Student: The target is UPF0102 protein CRP01_20055, from Bacteroidota.

Target sequence: MAHHQELGNWGESLAVSLLREKGWTVLETNWRYQRAEVDVIAMDGDILVFVEVKTRTSEYFGPPETFVTPQKEKLLVRAAHAYMQQIDHQWEIRFDVISVVSRSREDYEIRHLPDAFWPGSW

Starting minibinder: SEEEEKREVRKDIWELYREAIKLGKQNPDARKIAIQALSVLFESDDLEELRRQLKEVSEVLAKVIKEVKEANQ

Tutor: All structures and binding outcomes here are computed predictions, not laboratory measurements.

Student: The first round puts K11Q/G24A/L38A into the binder. True or false: it no longer binds as well as the starting design.

Tutor: True, it is predicted to bind less well. L38, on the binder's second helix, rests against target M84 and I93, and alanine reaches neither. On the first helix, Q11 gains contact with target W118 and A24 with target W91. Losing the leucine's hydrophobic packing may outweigh those gains, though the mutations come together. The start remains our working design.

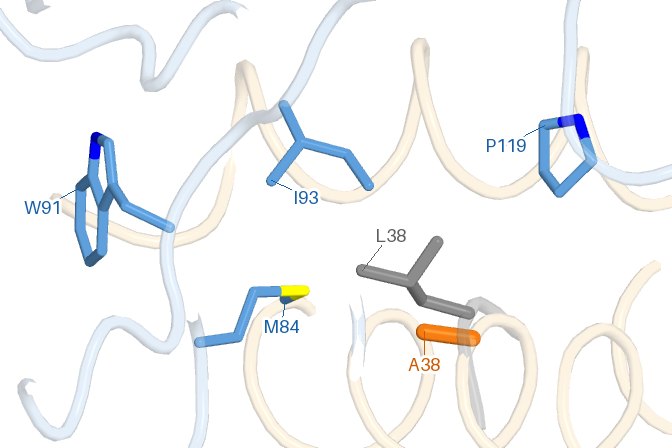
L38A near target M84, W91, I93 and P119, with the old side chain gray, the new one orange and target residues blue. These views use one predicted model apiece and draw its polar contacts as dashes; a bond that most other predictions lack is treated as absent in the text.

Student: Can R10S/Y17R/I21N be regarded as beneficial?

Tutor: No, it is predicted to be highly detrimental. In the working design's first helix, R10 grazes target W118, Y17 hydrogen-bonds to the backbone of target I93, and I21 lies against target W91 and E92. The variant cannot be placed reliably, so its contacts are unknown. Stripping nonpolar surface from positions 17 and 21 is a plausible cause.

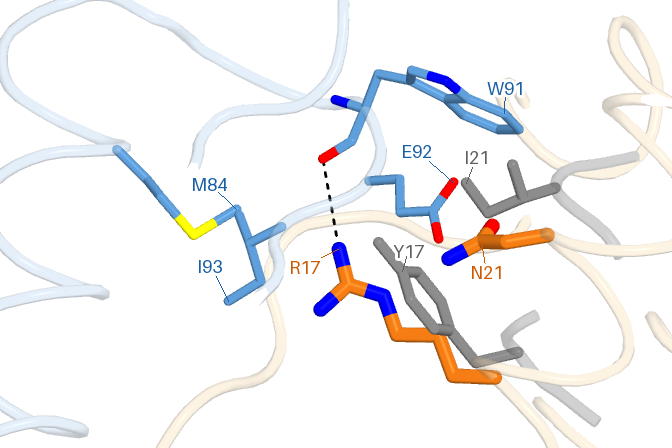
I21N and Y17R with target M84, W91, E92 and I93.

Student: Would you keep I21R/L38F/F42Y or drop it?

Tutor: Drop it; predicted binding suffers badly. Binder R21 retains target E92 but loses W91. On the second helix, F38 spreads onto target V77 and H81, while Y42 gives up target H81, M84 and I93 and lies against V77 and R78. The new ring at 38 may be crowding its neighbor out.

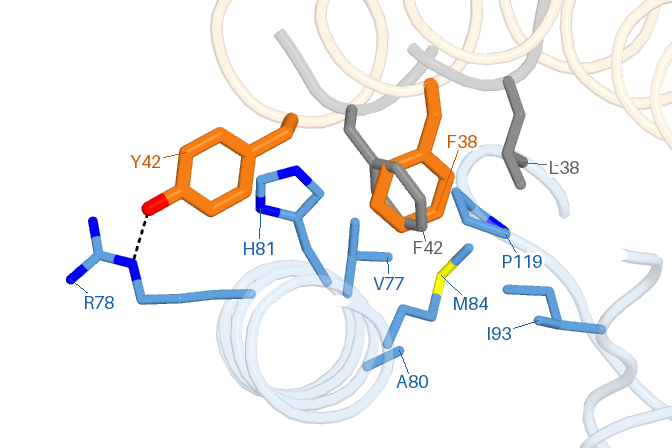
F42Y and L38F among target V77, R78, H81, M84 and I93.

Student: Where does E15R/G24A/I35S stand relative to the working design?

Tutor: About level in predicted binding, so it is not adopted. Binder position 15 has no lasting contact either way. Serine at 35 loses the isoleucine's contact with target Q90, while A24 settles against target W91 and binder K25 forms a salt bridge with target D46. These changes may cancel, or each may matter little.

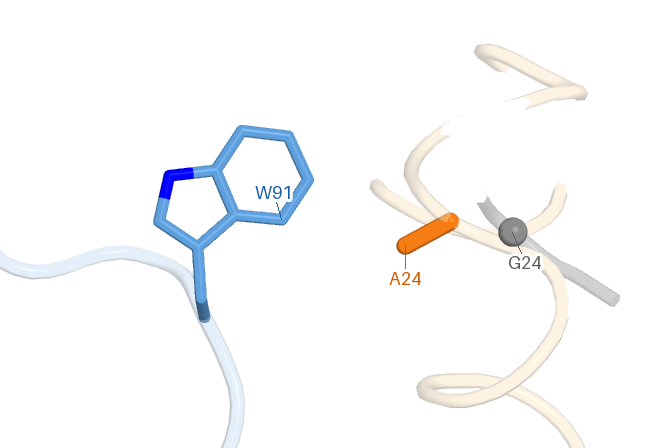
G24A beside target W91.

Student: Can I order R10Y/K25F without worrying about losing binding?

Tutor: No, binding is expected to drop. Neither new ring on the first helix finds a snug seat. Position 10 goes from brushing target W118 to brushing P119 and G120, and F25 only skims target W91, as the lysine does. Binder F42 loses target I93, but other contacts form, so the cause is unclear.

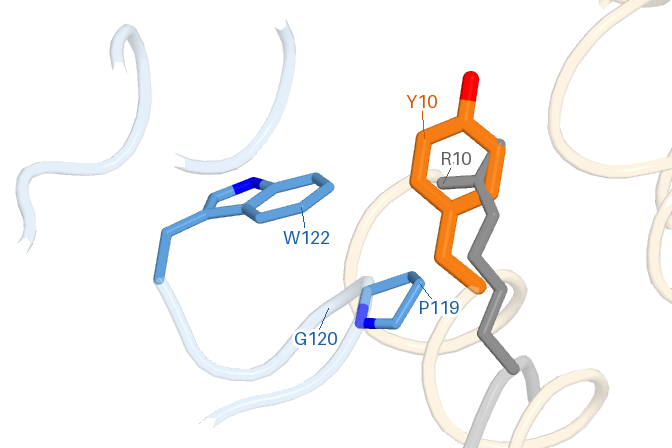
R10Y near target P119, G120 and W122.

Student: True or false: with G24A alone, the binder falls short of the working design.

Tutor: False; it is predicted to bind about as well. The added methyl turns a glancing contact with target W91 into packing, and binder K25 engages target D46 and W91, while binder F42 loses target I93. The extra contacts bring no net advantage, so glycine stays.

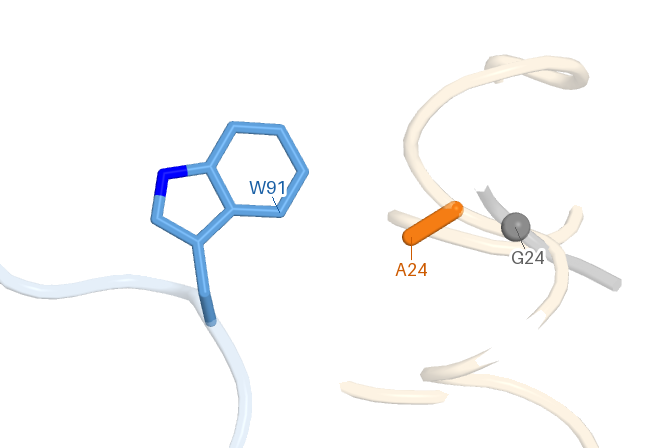
G24A on its own, next to target W91.

Student: Does R7A/W14R/L38R help the binder engage the target?

Tutor: No, it is predicted to hurt. A7 loses the arginine's contact with target W122. Binder W14 covers target W118 and P119, whereas R14 keeps only W118. R38 hydrogen-bonds to the backbone of target Q90 and W91 and retains I93, but leaves M84. Charged groups are costly to take out of water, so the new bonds may not repay the lost hydrophobic packing.

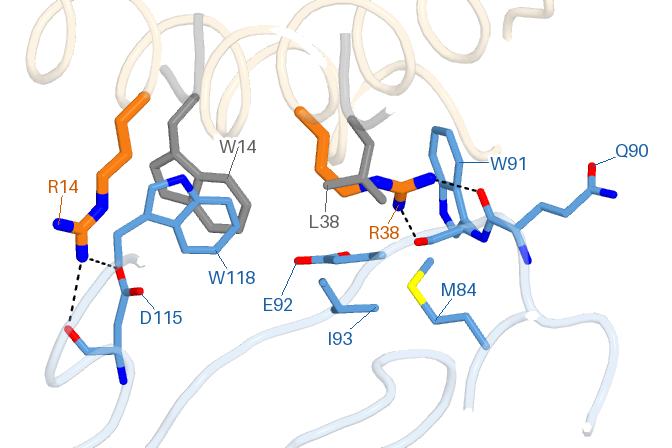
L38R and W14R with target M84, Q90, W91, I93 and W118.

Student: Should I keep R10K/I35M or drop it?

Tutor: Keep it; predicted binding improves, and it becomes the working design. Where R10 only grazes target W118, K10 lies along W118 and W122 and hydrogen-bonds to the W122 backbone. The longer, flexible M35 keeps target Q90 and also reaches W91. Binder W14 and L41 pick up target W122 too. Both mutations add packing against tryptophans, so either could be responsible.

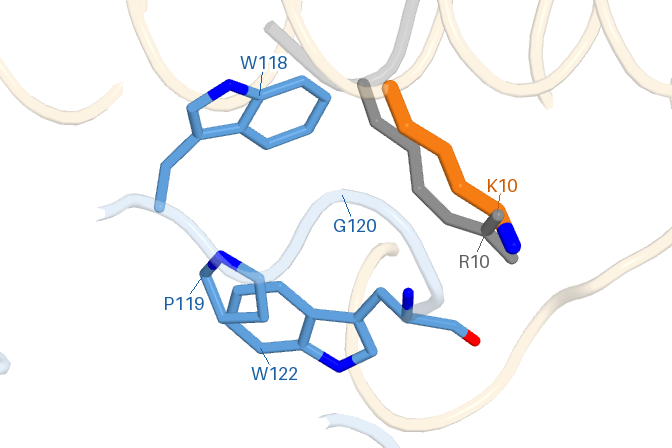
R10K beside target W118, P119, G120 and W122.

Student: Where does R18E/I21V/F42W stand against this new working design?

Tutor: Far behind, by prediction. R18, on the binder's first helix, forms a salt bridge with target D115, and glutamate puts two negative charges together instead. V21 retains target W91 and E92. The bulkier W42 keeps target H81 and M84 but loses V77, I93 and W122. Repulsion and a poorly fitting ring probably both contribute.

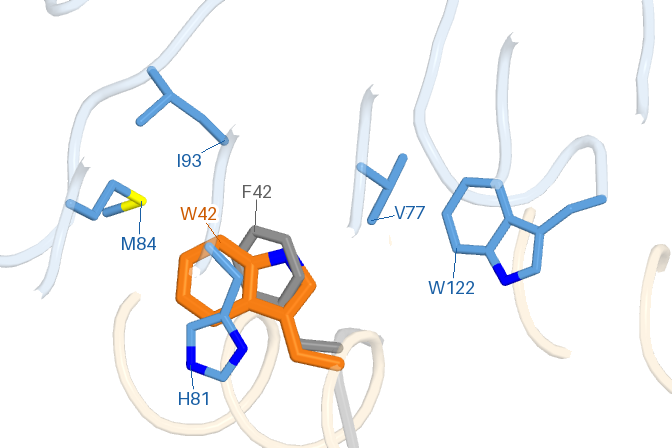
F42W among target V77, H81, M84, I93 and W122.

Student: Is G24A/M35S/L38A safe to order?

Tutor: No, modelled binding falls sharply. A24 again meets target W91, but S35 lets go of target Q90 and W91, and A38 of target I93 and W122. Binder K10 also loses its hydrogen bond to target W122. Shortening side chains on successive turns probably leaves the second helix with too little grip.

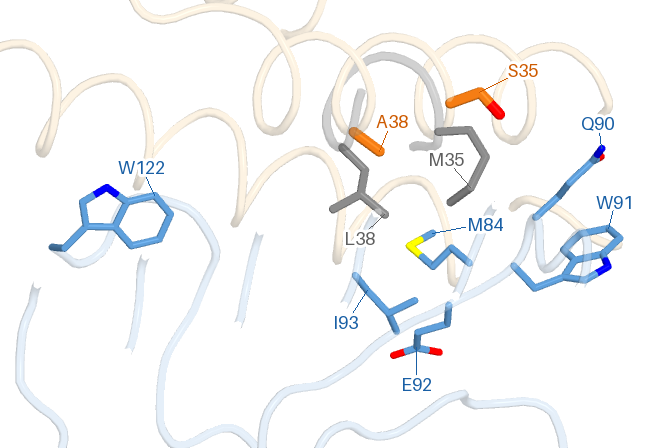
L38A and M35S with target M84, Q90, W91, I93 and W122.

Student: True or false: K10W/K11N/I21Y weakens binding.

Tutor: True, and the predicted loss is large. In the working design, K10 holds target W118 and W122, K11 leans on W118, and I21 sits against target W91 and E92. No dependable bound arrangement emerges for the variant. The big rings may not fit, but there are no new contacts to check that against.

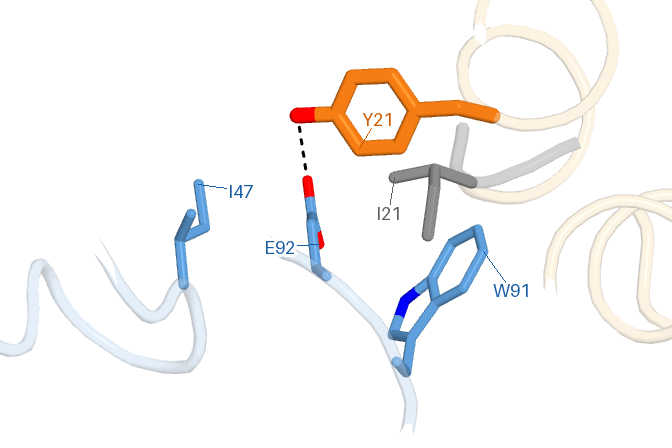
I21Y near target I47, W91 and E92.

Student: Can M35S alone be counted as beneficial?

Tutor: No, it is detrimental in the predictions. Serine loses target Q90 and W91, and binder K10 and W14 lose contacts around target W118 and W122. Serine was tolerated in place of isoleucine alongside other mutations, so methionine may offer something extra. The drop is smaller than with G24A/M35S/L38A, which suggests that L38A adds harm there.

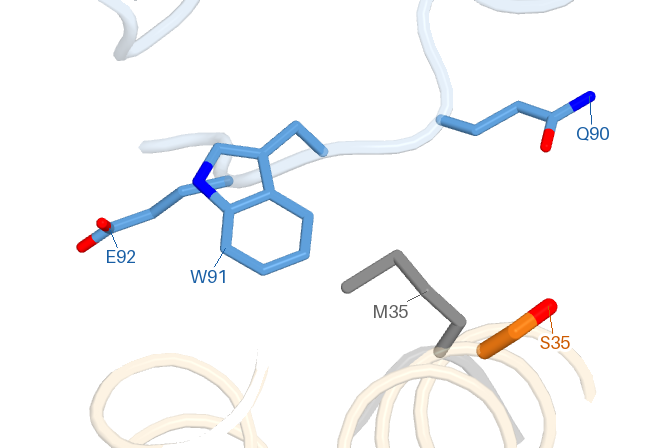
M35S beside target Q90, W91 and E92.

Student: Would you keep or drop F42Y by itself?

Tutor: Drop it; computed binding suffers greatly. Binder F42 nestles among target V77, H81, M84, I93 and W122, and tyrosine retains only H81. The backbone hydrogen bond from binder L41 to target W122 goes too. The sole difference is a hydroxyl, so this largely nonpolar site probably lacks either room or a partner for it.

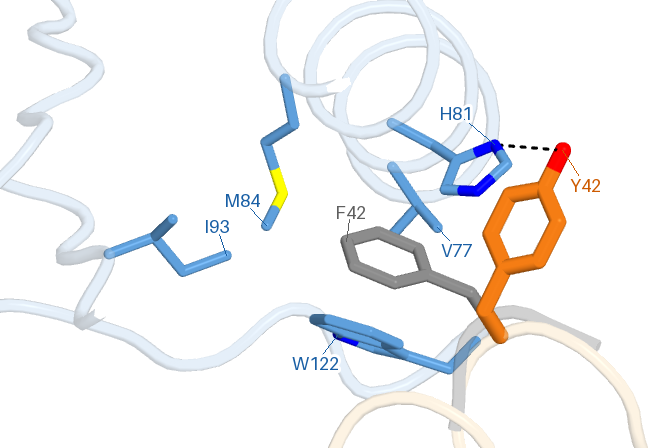
F42Y among target V77, H81, M84, I93 and W122.

Student: How does K25R compare with the working design?

Tutor: Predicted binding is about level, so lysine stays. K25 only skims target W91, whereas arginine forms salt bridges with target D46 and E92. Binder L41 meanwhile loses its hydrogen bond to target W122. Surface salt bridges often yield little because water competes for the charges, which may apply here.

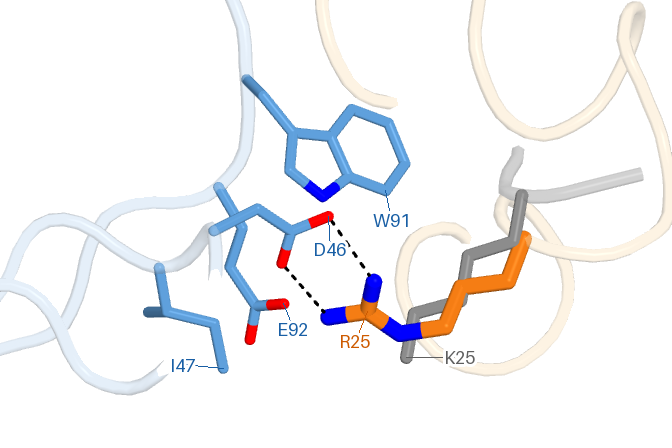
K25R with target D46, I47, W91 and E92.

Student: Can I order K22R without fear of losing binding?

Tutor: Yes, binding is predicted to improve, and this becomes the working design. Neither residue at this first-helix position makes a lasting target contact. Elsewhere, binder W14, Y17 and K25 gain packing against target P119, E92 and D46 respectively, while binder K10 and W14 lose contacts at target W118 and W122. This mixed exchange does not clearly explain the gain.

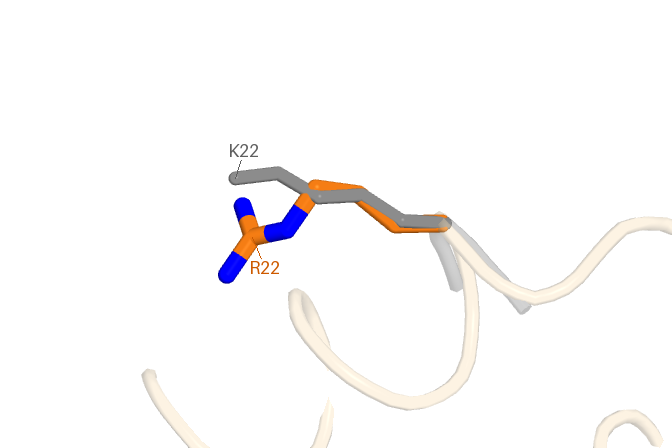
K22R, with no target residue near enough to be drawn.

Student: True or false: with E15L/Y17F/R31Y, the binder no longer binds as well.

Tutor: False; it is predicted to bind better, and all three mutations join the working design. The binder shifts on the target. Y17 touches target E92 and hydrogen-bonds to the I93 backbone, whereas F17, lacking the hydroxyl, packs against target M84 and I93. Position 31, on the second helix, moves from target W91 to Q90, and position 15 still has no stable contact. Binder W14 gains target I93 and F95, and binder I21 gains target M84, though binder K25 leaves target D46 and W91. A more hydrophobic seat for the first helix could explain the result, but no single mutation can take the credit.

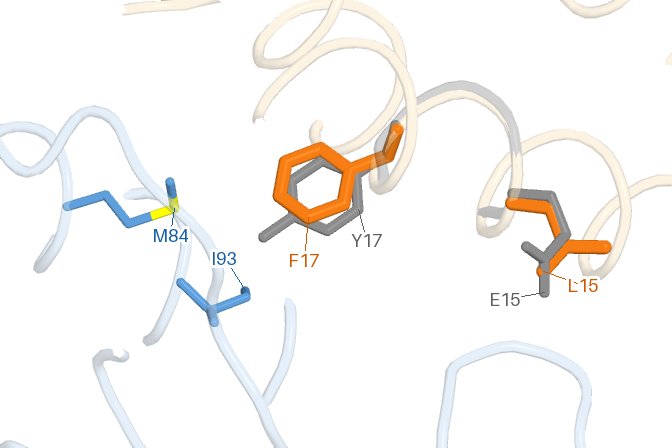
Y17F and E15L with target M84 and I93, the old binder laid onto the new pose.

Student: Is K10N/R22Y beneficial for engaging the target?

Tutor: No, it is predicted to be very harmful. Since the shift, binder R22 lies against target W91 and E92 and forms a salt bridge with E92; tyrosine keeps only W91. Position 10 trades contact with target G120 for a hydrogen bond to the backbone of target P70. The binder moves again, parting its R7 from target W122 and breaking its R18 salt bridge with target D115. Losing both charge pairs may account for much of the damage.

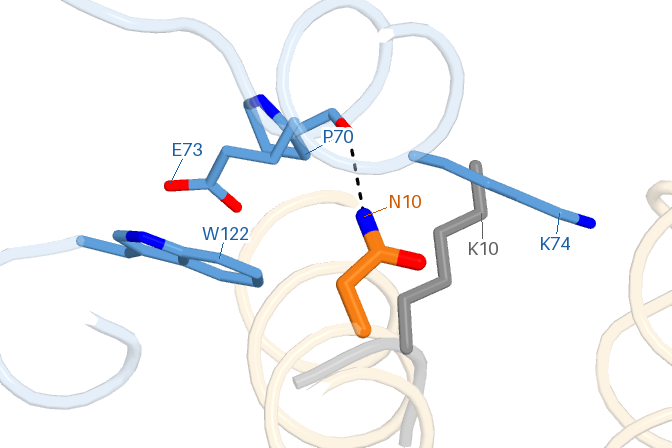
K10N near target P70, E73, K74 and W122, the old binder laid onto the new pose.

Student: Would you keep K25R/N27S or drop it?

Tutor: Either way; predicted binding hardly moves, so the working design stands. K25 touches target Q90, and arginine adds target W91 and a salt bridge with D46. Position 27, in the binder's loop, has no lasting contact before or after. Once again, an added salt bridge at 25 brings no evident benefit.

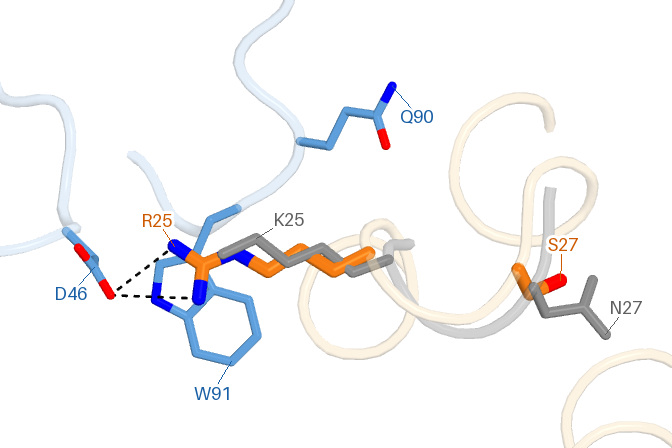
K25R and N27S with target D46, Q90 and W91.

Student: Which design is best overall?

Tutor: The one carrying R10K/E15L/Y17F/K22R/R31Y/I35M. It is predicted to bind far better than the start, with a confidently modelled interface.

Final sequence: SEEEEKREVKKDIWLLFREAIRLGKQNPDAYKIAMQALSVLFESDDLEELRRQLKEVSEVLAKVIKEVKEANQ

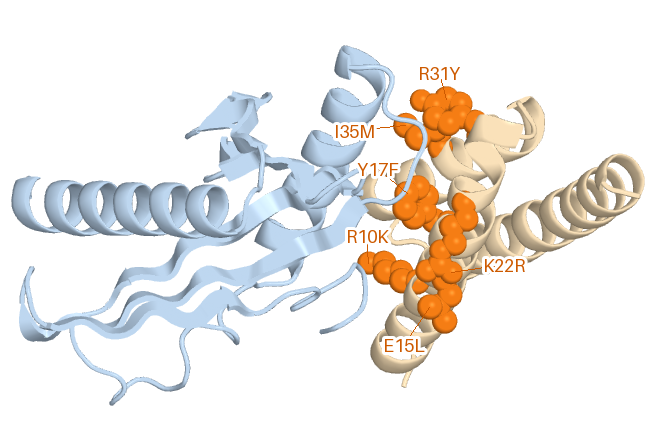
The whole final complex, with the target pale blue, the binder pale orange and side chains that differ from the start as orange spheres.

Student: What does this target want from a binder?

Tutor: The predictions favor a closely fitted hydrophobic face across both helices. On the first, W14 supplies a broad ring for target I93, F95, W118 and P119, F17 a nonpolar ring for target M84 and I93, and I21 a branched chain for target M84, Q90, W91 and E92. On the second, they favor long nonpolar chains at 35 and 38: M35 ends up against target H81, M84 and Q85, and L38 against target V77 and H81. Position 42, finally among target K74, V77, R78 and H81, does best with phenylalanine.

Around that face, they favor arginines at binder positions 18 and 22, paired with target D115 and E92, and lysine at 10, beside target G120. Binder D45 also pairs with target K74, though no mutation tests it.

They argue against tyrosine at 42 and against trading methionine for serine at 35, each seen in isolation. Less certainly, since the mutations come in groups, they disfavor tryptophan at 42, alanine, arginine or phenylalanine at 38, a negative charge at 18, and replacing binder W14 or I21. Extra contacts from binder positions 24 and 25 bring no predicted gain by themselves.